Designing a nanobody against the HTH-type transcriptional regulator ImmR

The target was ImmR from Eubacteriales: MFGERLAELRKLNDDTQQILADKIGFSVWAVRAWEQEKNLPPSDALLAICKLYGTSADYLLGLTDIDPSDEVRKQRQRLTEEEQNEMHRYEEYLLWKRKK

The starting nanobody, numbered sequentially along its chain, was: QVQLVESGGGLVQPGGSLRLSCAASGFSIGYGNHTWVRQAPGKGPEWIAVILFYGSIIRTDSTKGRFTISRDNAKNTLYLQMTSLKPEDTALYYCAKAYYDDGEFKIDYRGPGTQVTVSS

The two are predicted to dock like this:
């Protein structure tokens, strides 16, 4: 379960195993072992994965089926490209307005 | 092109303070682990501290809390604040990108270093 969930999150973020390893500061061999479920990551690696991908340890370890990062993706998928652009333009307006 | 460049070294009296800087280019200092290492003449390299991707810090006992590692992601820069400097702190100080493998930290790449000399 952990290995499958990690690999899925990594692929959704367009990271290779090497890129994931580089980002969190571990060897690619460690990442491969975690995805193959030969080892569980140590707690500091688990923390780093959660921070990198915006997920929870509970999801990765199988204590829940709810992935917090998936809810953000589902909300974005419900918006068209034009609607996403409109949200960005409005954000820029609010920041500009705050400066006045 | 990945680069690390140190600055801020120099001559300082015992008991003094220095802040070393390590400017990164070609990658974000906010990813990966980063470390300061020193090498005194005739001695092997001695790592001082590691700041991890998620912000935790691992220190060696030899500096006994006199040195503080930090980073500023907006400036893409790693720092080493040194206080209560002693003559035995005289060394070449360099920063490096590190990763954890097989129970130990290993260096991916490093800068050329900046000299720190503590002398009356």
């Amino acid at each position: 379960m952990f290995g499958e969930r990690l690999a899925e999150l990594r692929k959704l973020n367009d990271d290779t195993q090497q890129i994931l390893a580089d980002k969190i500061g571990f060897s690619v061999w460690a990442v491969r072992a975690w995805e193959q479920e030969k080892n569980l990551p140590p707690s500091d690696a688990l923390l780093a994965i959660c921070k990198l991908y915006g997920t929870s340890a509970d999801y990765l370890l199988g204590l829940t089926d709810i992935d917090p990062s998936d809810e953000v993706r589902k909300q974005r998928q419900r918006l068209t490209e034009e609607e996403q652009n409109e949200m960005h333009r409005y954000e820029e307006y609010l920041l500009w307005k705050r400066k006045k | 092109q990945v680069q690390l460049v140190e600055s801020g070294g120099g001559l300082v009296q015992p008991g003094g303070s220095l802040r070393l800087s390590c400017a990164a280019s070609g990658f974000s200092i906010g990813y990966g682990n980063h470390t300061w290492v020193r090498q005194a003449p005739g001695k092997g390299p001695e790592w001082i501290a590691v700041i991890l991707f998620y912000g935790s810090i691992i220190r060696t006992d030899s500096t006994k809390g006199r040195f503080t590692i930090s980073r500023d992601n907006a400036k893409n820069t790693l720092y080493l604040q040194m206080t209560s400097l002693k003559p035995e702190d005289t060394a070449l100080y360099y920063c490096a990108k590190a990763y954890y493998d097989d129970g130990e930290f290993k260096i991916d790449y490093r800068g050329p270093g900046t000299q720190v000399t503590v002398s009356s």

Every structure and binding outcome here was computed, not measured.

The first trial made the mutation Y100K in the binder's CDR3, and the modelled interaction got much stronger. Tyr100 had formed backbone hydrogen bonds with the target's Gly25 and Ser27 while resting against Phe26. Lysine kept all of that and added a salt bridge to the target's Asp44, which probably explained the gain. This design became the running best.

Next came N33A in CDR1 with Y54F in CDR2, and predicted binding was reduced. Alanine gave up Asn33's hydrogen bond to the backbone of the target's Gly25. Phe54 lay against the target's Leu47, Ala48 and Lys51 as tyrosine had, but the binder's Phe53 lost touch with target Ile24. The trial could not separate the mutations, and neither was kept.

Those paragraphs need their figures in place, so taking the trials in turn:

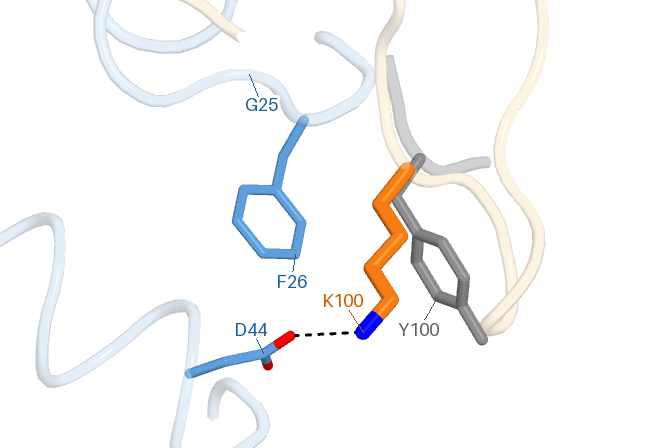
Y100K beside target Gly25, Phe26 and Asp44, with the old side chain gray, the new one orange and target residues blue. These views use one predicted model apiece and draw its polar contacts as dashes; some don't hold up in repeat predictions, and the text doesn't count them.



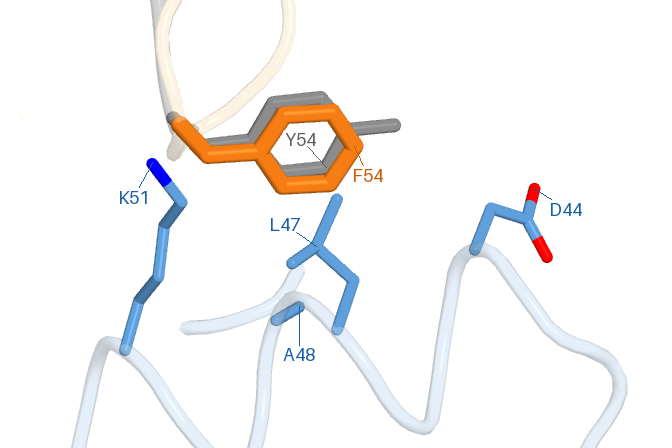
Y54F beside target Asp44, Leu47, Ala48 and Lys51.

In the third trial, D102G in CDR3 left predicted binding about the same. Neither aspartate nor glycine made a lasting contact with the target, so there was apparently little to gain or lose. The running best kept Asp102.

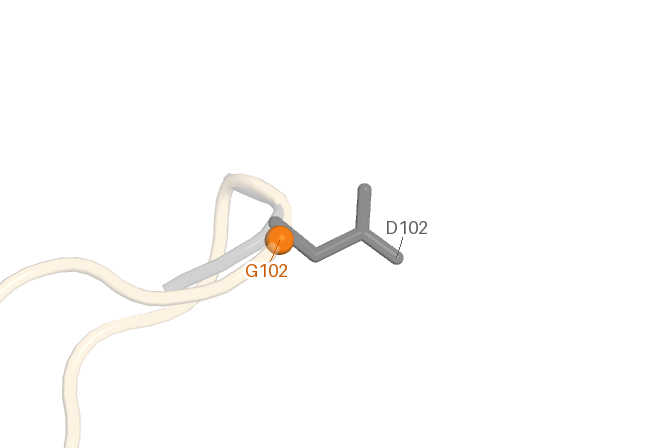
D102G, with no target residue near enough to draw.

The fourth trial paired F53L in CDR2 with K97V in CDR3, and the variant was predicted to bind far worse. Phe53 had sat on the target's Ile24, Ala48 and Leu52, whereas Lys97 only grazed its Asp22. The variant could not be placed reliably. Leucine may have filled that hydrophobic patch less well than an aromatic ring, though K97V could also have contributed.

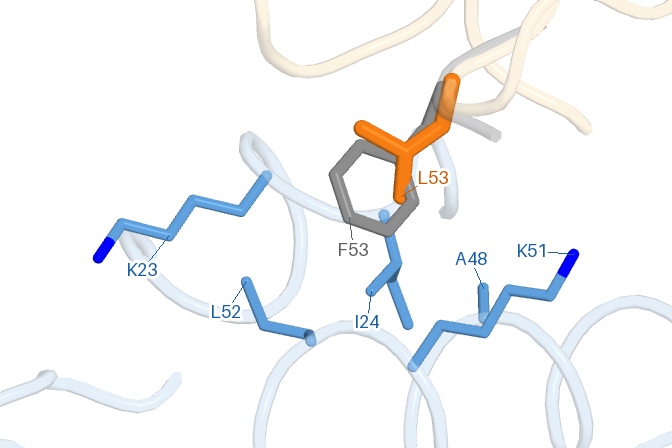
F53L among target Lys23, Ile24, Ala48, Lys51 and Leu52.

With K100N and D101Y, both in CDR3, the modelled interaction got weaker. Asn100 preserved the backbone hydrogen bonds and the contact with target Phe26, and Tyr101 leaned on target Ser27 as aspartate had. What disappeared was the salt bridge to target Asp44, which a neutral amide cannot make, and that was the likeliest cause.

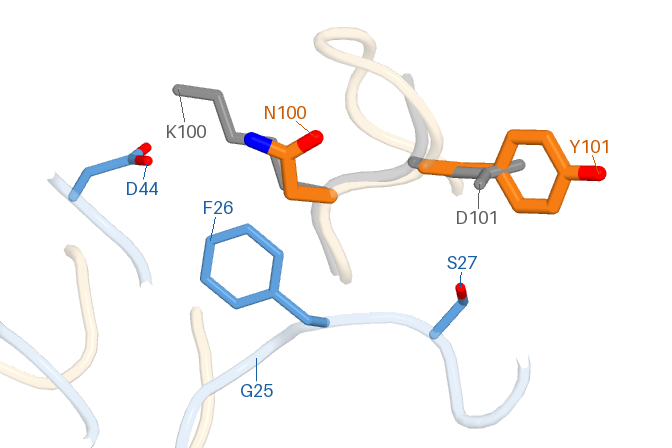
K100N and D101Y with target Gly25, Phe26, Ser27 and Asp44.

The sixth trial combined N33Y with Y54F, and predicted binding was sharply reduced. Asn33 had hydrogen-bonded to the target's Gly25, and Tyr54 had covered its Leu47, Ala48 and Lys51. No dependable arrangement emerged for the variant. A bulky ring at binder position 33 might have crowded the target's loop, but it was not tested alone.

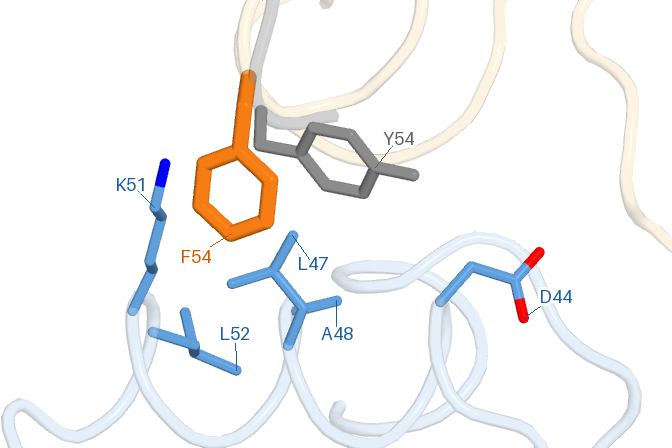
Y54F near target Asp44, Leu47, Ala48, Lys51 and Leu52.

A design carrying G32R in CDR1 and F53I in CDR2 was predicted to bind much more weakly. Gly32 had made a backbone-to-backbone hydrogen bond with the target's Lys23, a close approach that may leave little room for a side chain. Isoleucine also removed the ring from the hydrophobic patch. Either could have mattered, since the new complex was too uncertain to interpret.

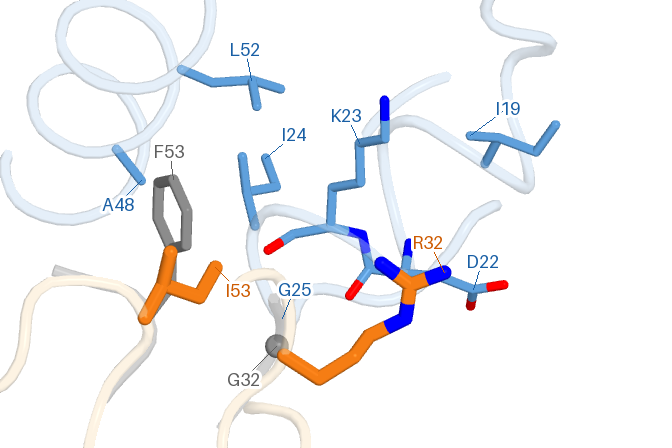
F53I and G32R overlaid on the earlier pose, near target Asp22, Lys23, Ile24, Ala48 and Leu52.

The eighth trial introduced G32D and Y99R, and the modelled interaction got far weaker. The binder lost both the glycine beside target Lys23 and the CDR3 ring that had lain along target Gly25, Phe26 and Ser27. Charged replacements plausibly suited these close contacts poorly, although there was no trustworthy placement to confirm it.

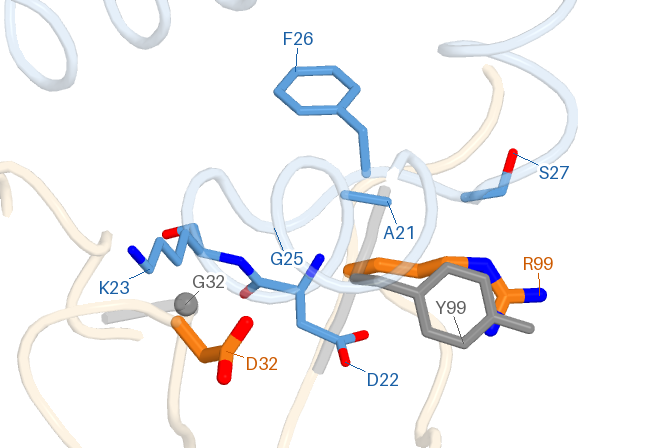
Y99R and G32D overlaid on the earlier pose, near target Asp22, Lys23, Gly25, Phe26 and Ser27.

Then Y31N and G32E changed neighbouring CDR1 residues, and predicted binding was greatly reduced. Tyr31 had rested on the target's Lys23 and Leu52, next to Gly32's backbone bond. The variant found no clear position. Even with a target lysine nearby, an acidic side chain apparently could not make up for what was removed.

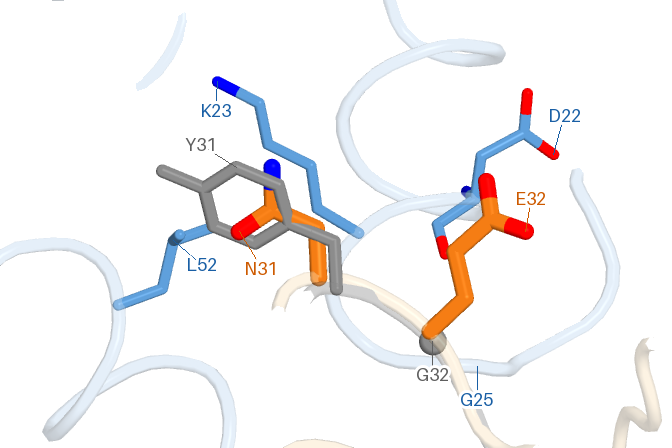
Y31N and G32E overlaid on the earlier pose, near target Asp22, Lys23, Gly25 and Leu52.

The tenth trial, G32K with F53L, gave a design predicted to bind far worse. These mutations altered the residue bonded to target Lys23 and the ring on target Ile24, Ala48 and Leu52, and the resulting contacts could not be established. Both charges had now fared badly at binder position 32, suggesting a problem of space or backbone shape, though always alongside another mutation.

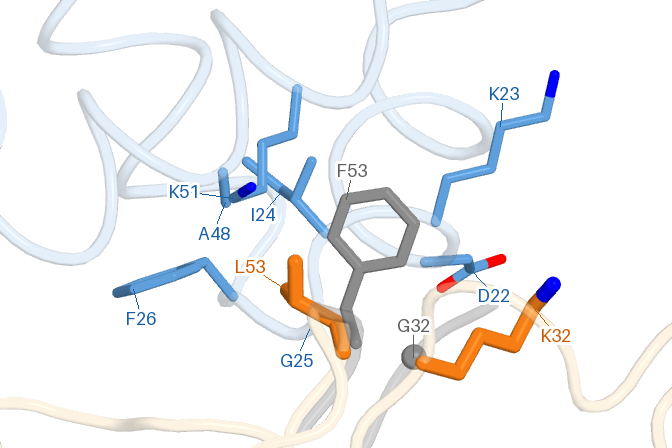
F53L and G32K overlaid on the earlier pose, near target Lys23, Ile24, Gly25, Ala48 and Lys51.

The eleventh trial combined N33A with Y54V, and predicted binding improved. Ala33 only brushed the target's Gly25, giving up the hydrogen bond there. Val54 kept the contacts with target Leu47, Ala48 and Lys51 and added a backbone hydrogen bond to that lysine, which the binder's Phe53 now touched too. This variant differed from the second trial's only in having valine for phenylalanine, so the compact side chain probably let CDR2 settle better against the helix. Both mutations joined Y100K in the running best.

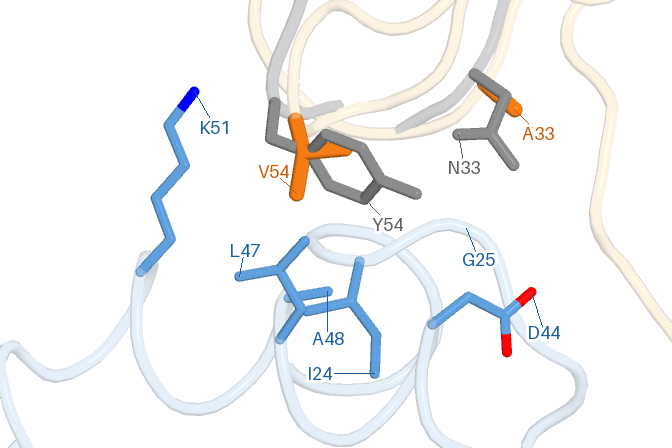
Y54V and N33A with target Ile24, Gly25, Asp44, Leu47, Ala48 and Lys51.

With G32P alone, the modelled interaction got much weaker. Glycine's backbone had bonded to the target's Lys23, and the proline variant had no convincing fit. Proline restricts the backbone, lacks an amide hydrogen and adds bulk, any of which could have spoiled that approach. Here the loss could be assigned to binder position 32 itself.

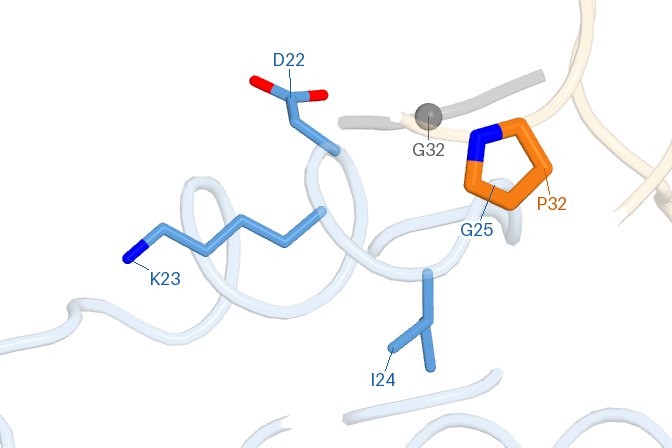
G32P beside target Asp22, Lys23, Ile24 and Gly25.

The thirteenth trial made D102G on the updated running best, and predicted binding was essentially unchanged. As before, neither residue engaged the target consistently, and the mutation was not carried forward.

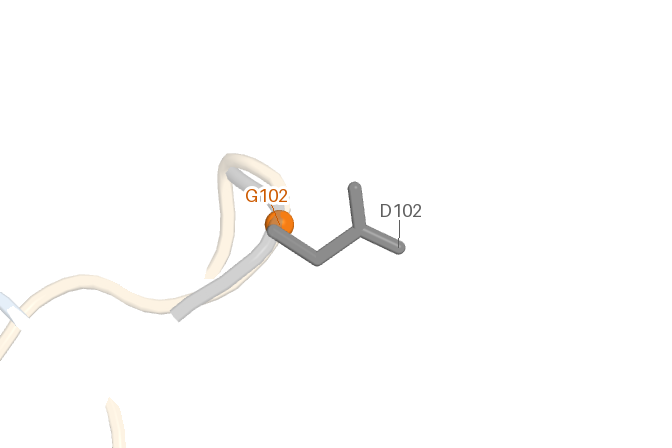
D102G, without any target residue close enough to show.

Next, V54F and K100E produced a design predicted to bind far more weakly. Val54 had bonded through its backbone to target Lys51, and Lys100 had paired with target Asp44. The new geometry was unresolved, but glutamate would be expected to repel that aspartate, and the larger ring at position 54 may have added to the cost.

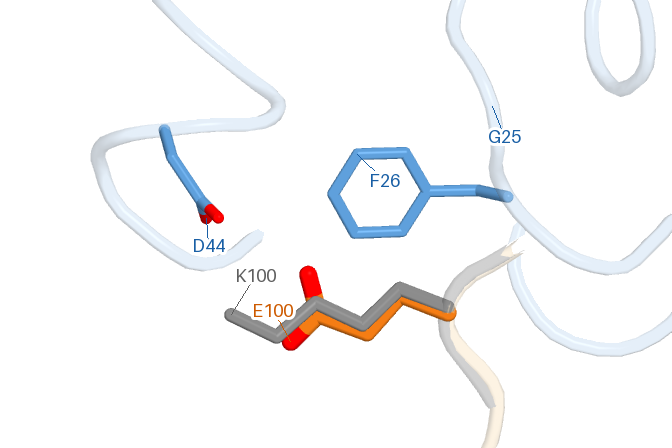
K100E with target Gly25, Phe26 and Asp44.

In the fifteenth trial, G30S in CDR1 and K100I reduced predicted binding. Binder position 30 made no persistent contact before or after. Ile100 retained the backbone bonds to target Gly25 and Ser27 and still touched Phe26, but could not pair with Asp44. As with asparagine, the missing positive charge seemed the best explanation.

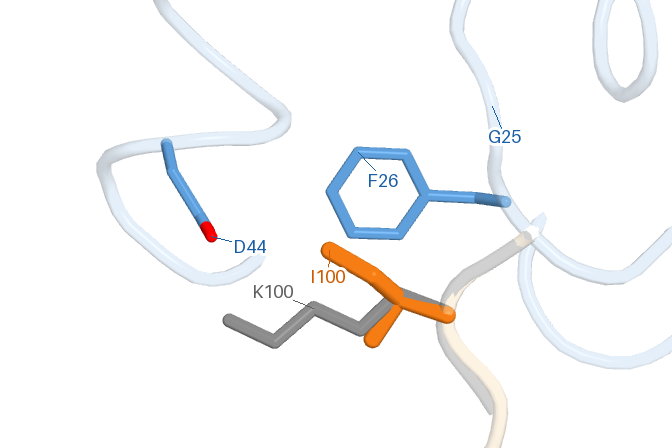
K100I with target Gly25, Phe26 and Asp44.

When G32E was paired with K100R, the modelled interaction got far weaker. Arginine preserved the charge that had faced target Asp44, while glutamate replaced the glycine beside target Lys23. With no reliable complex, the cause remained open, though the result matched every other variant that had lost Gly32.

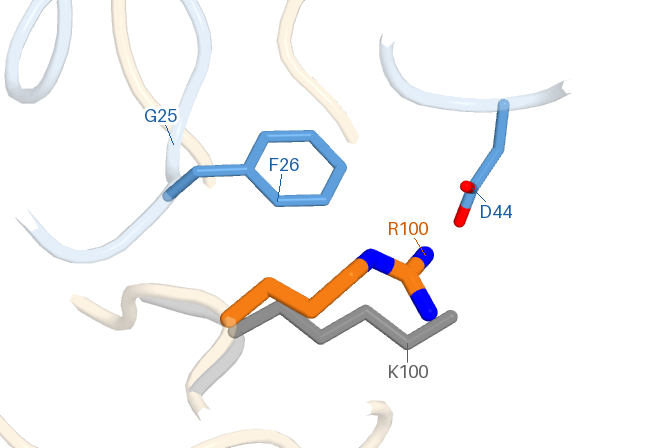
K100R overlaid on the earlier pose, near target Gly25, Phe26 and Asp44.

The seventeenth trial put V54F with K100R, and the design was predicted to bind much worse. Arg100 reproduced lysine's contacts, including the salt bridge to target Asp44. Phe54 touched that aspartate as well as target Leu47, Ala48 and Lys51, but lost the backbone bond to Lys51, and the binder's Phe53 also parted from that lysine. This pointed toward a poorer CDR2 fit, without excluding a cost from arginine.

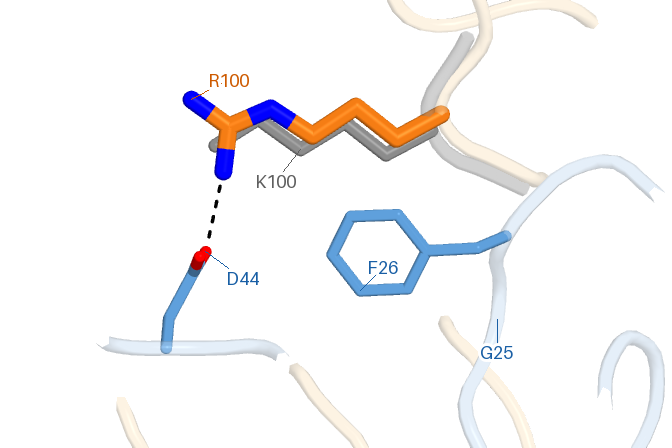
K100R beside target Gly25, Phe26 and Asp44.

The eighteenth trial brought G30Y in CDR1 and L52N in CDR2, and the design was predicted to bind more tightly. Neither original residue had held a steady contact. Tyr30 merely grazed target Lys51, and Asn52 stayed uninvolved. Elsewhere, the binder's Phe53 gained a backbone hydrogen bond to Lys51, while its framework Arg71 came near that same positive charge, a potential repulsion. The benefit may have been an indirect adjustment of the loops, but the contacts did not reveal which mutation was responsible. Both were kept.

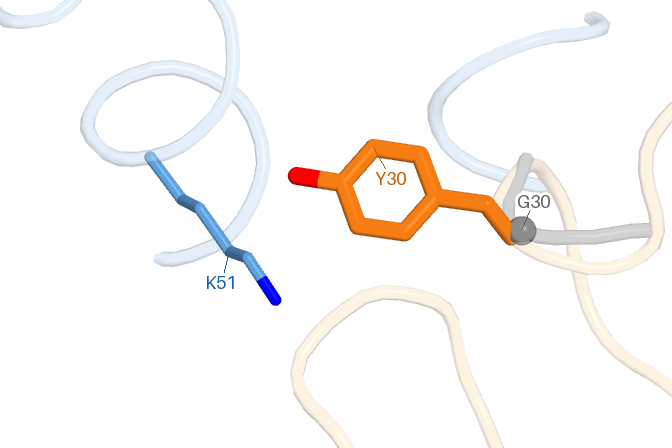
G30Y beside target Lys51.

That design was the overall best, carrying G30Y, N33A, L52N, Y54V and Y100K. It was predicted to bind far better than the starting nanobody, with moderate confidence in its modelled interface.

Its sequence was: QVQLVESGGGLVQPGGSLRLSCAASGFSIYYGAHTWVRQAPGKGPEWIAVINFVGSIIRTDSTKGRFTISRDNAKNTLYLQMTSLKPEDTALYYCAKAYKDDGEFKIDYRGPGTQVTVSS

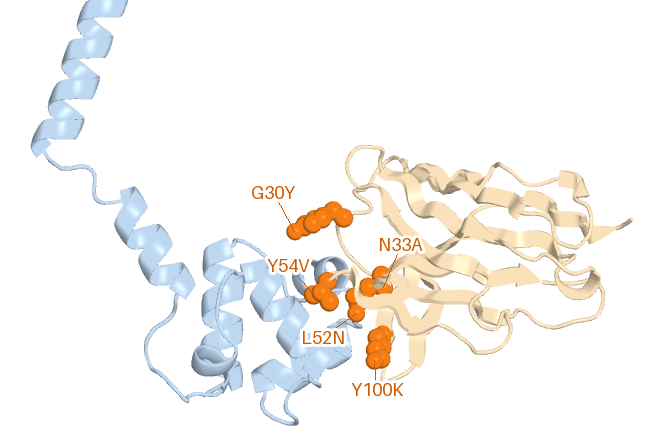
The whole final complex, with the target pale blue, the binder pale orange and side chains that differ from the start as orange spheres.

So what did this target want from a binder? The predictions favored a CDR3 lying along the target's loop from Gly25 to Ser27, with aromatic Tyr99 against it, Asp101 hydrogen-bonding to Ser27, and Lys100 supplying both backbone bonds and a salt bridge to target Asp44. In CDR2 they favored aromatic Phe53 on the target's Ile24, Ala48 and Leu52, compact Val54 beside it, and a backbone bond to target Lys51. In CDR1 they favored keeping Tyr31 and Gly32 against target Lys23.

The changes to avoid, on these predictions, were replacing Gly32, putting a neutral or acidic residue at binder position 100, trading Phe53 for an aliphatic residue, and placing phenylalanine at position 54, although most of those warnings came from paired mutations.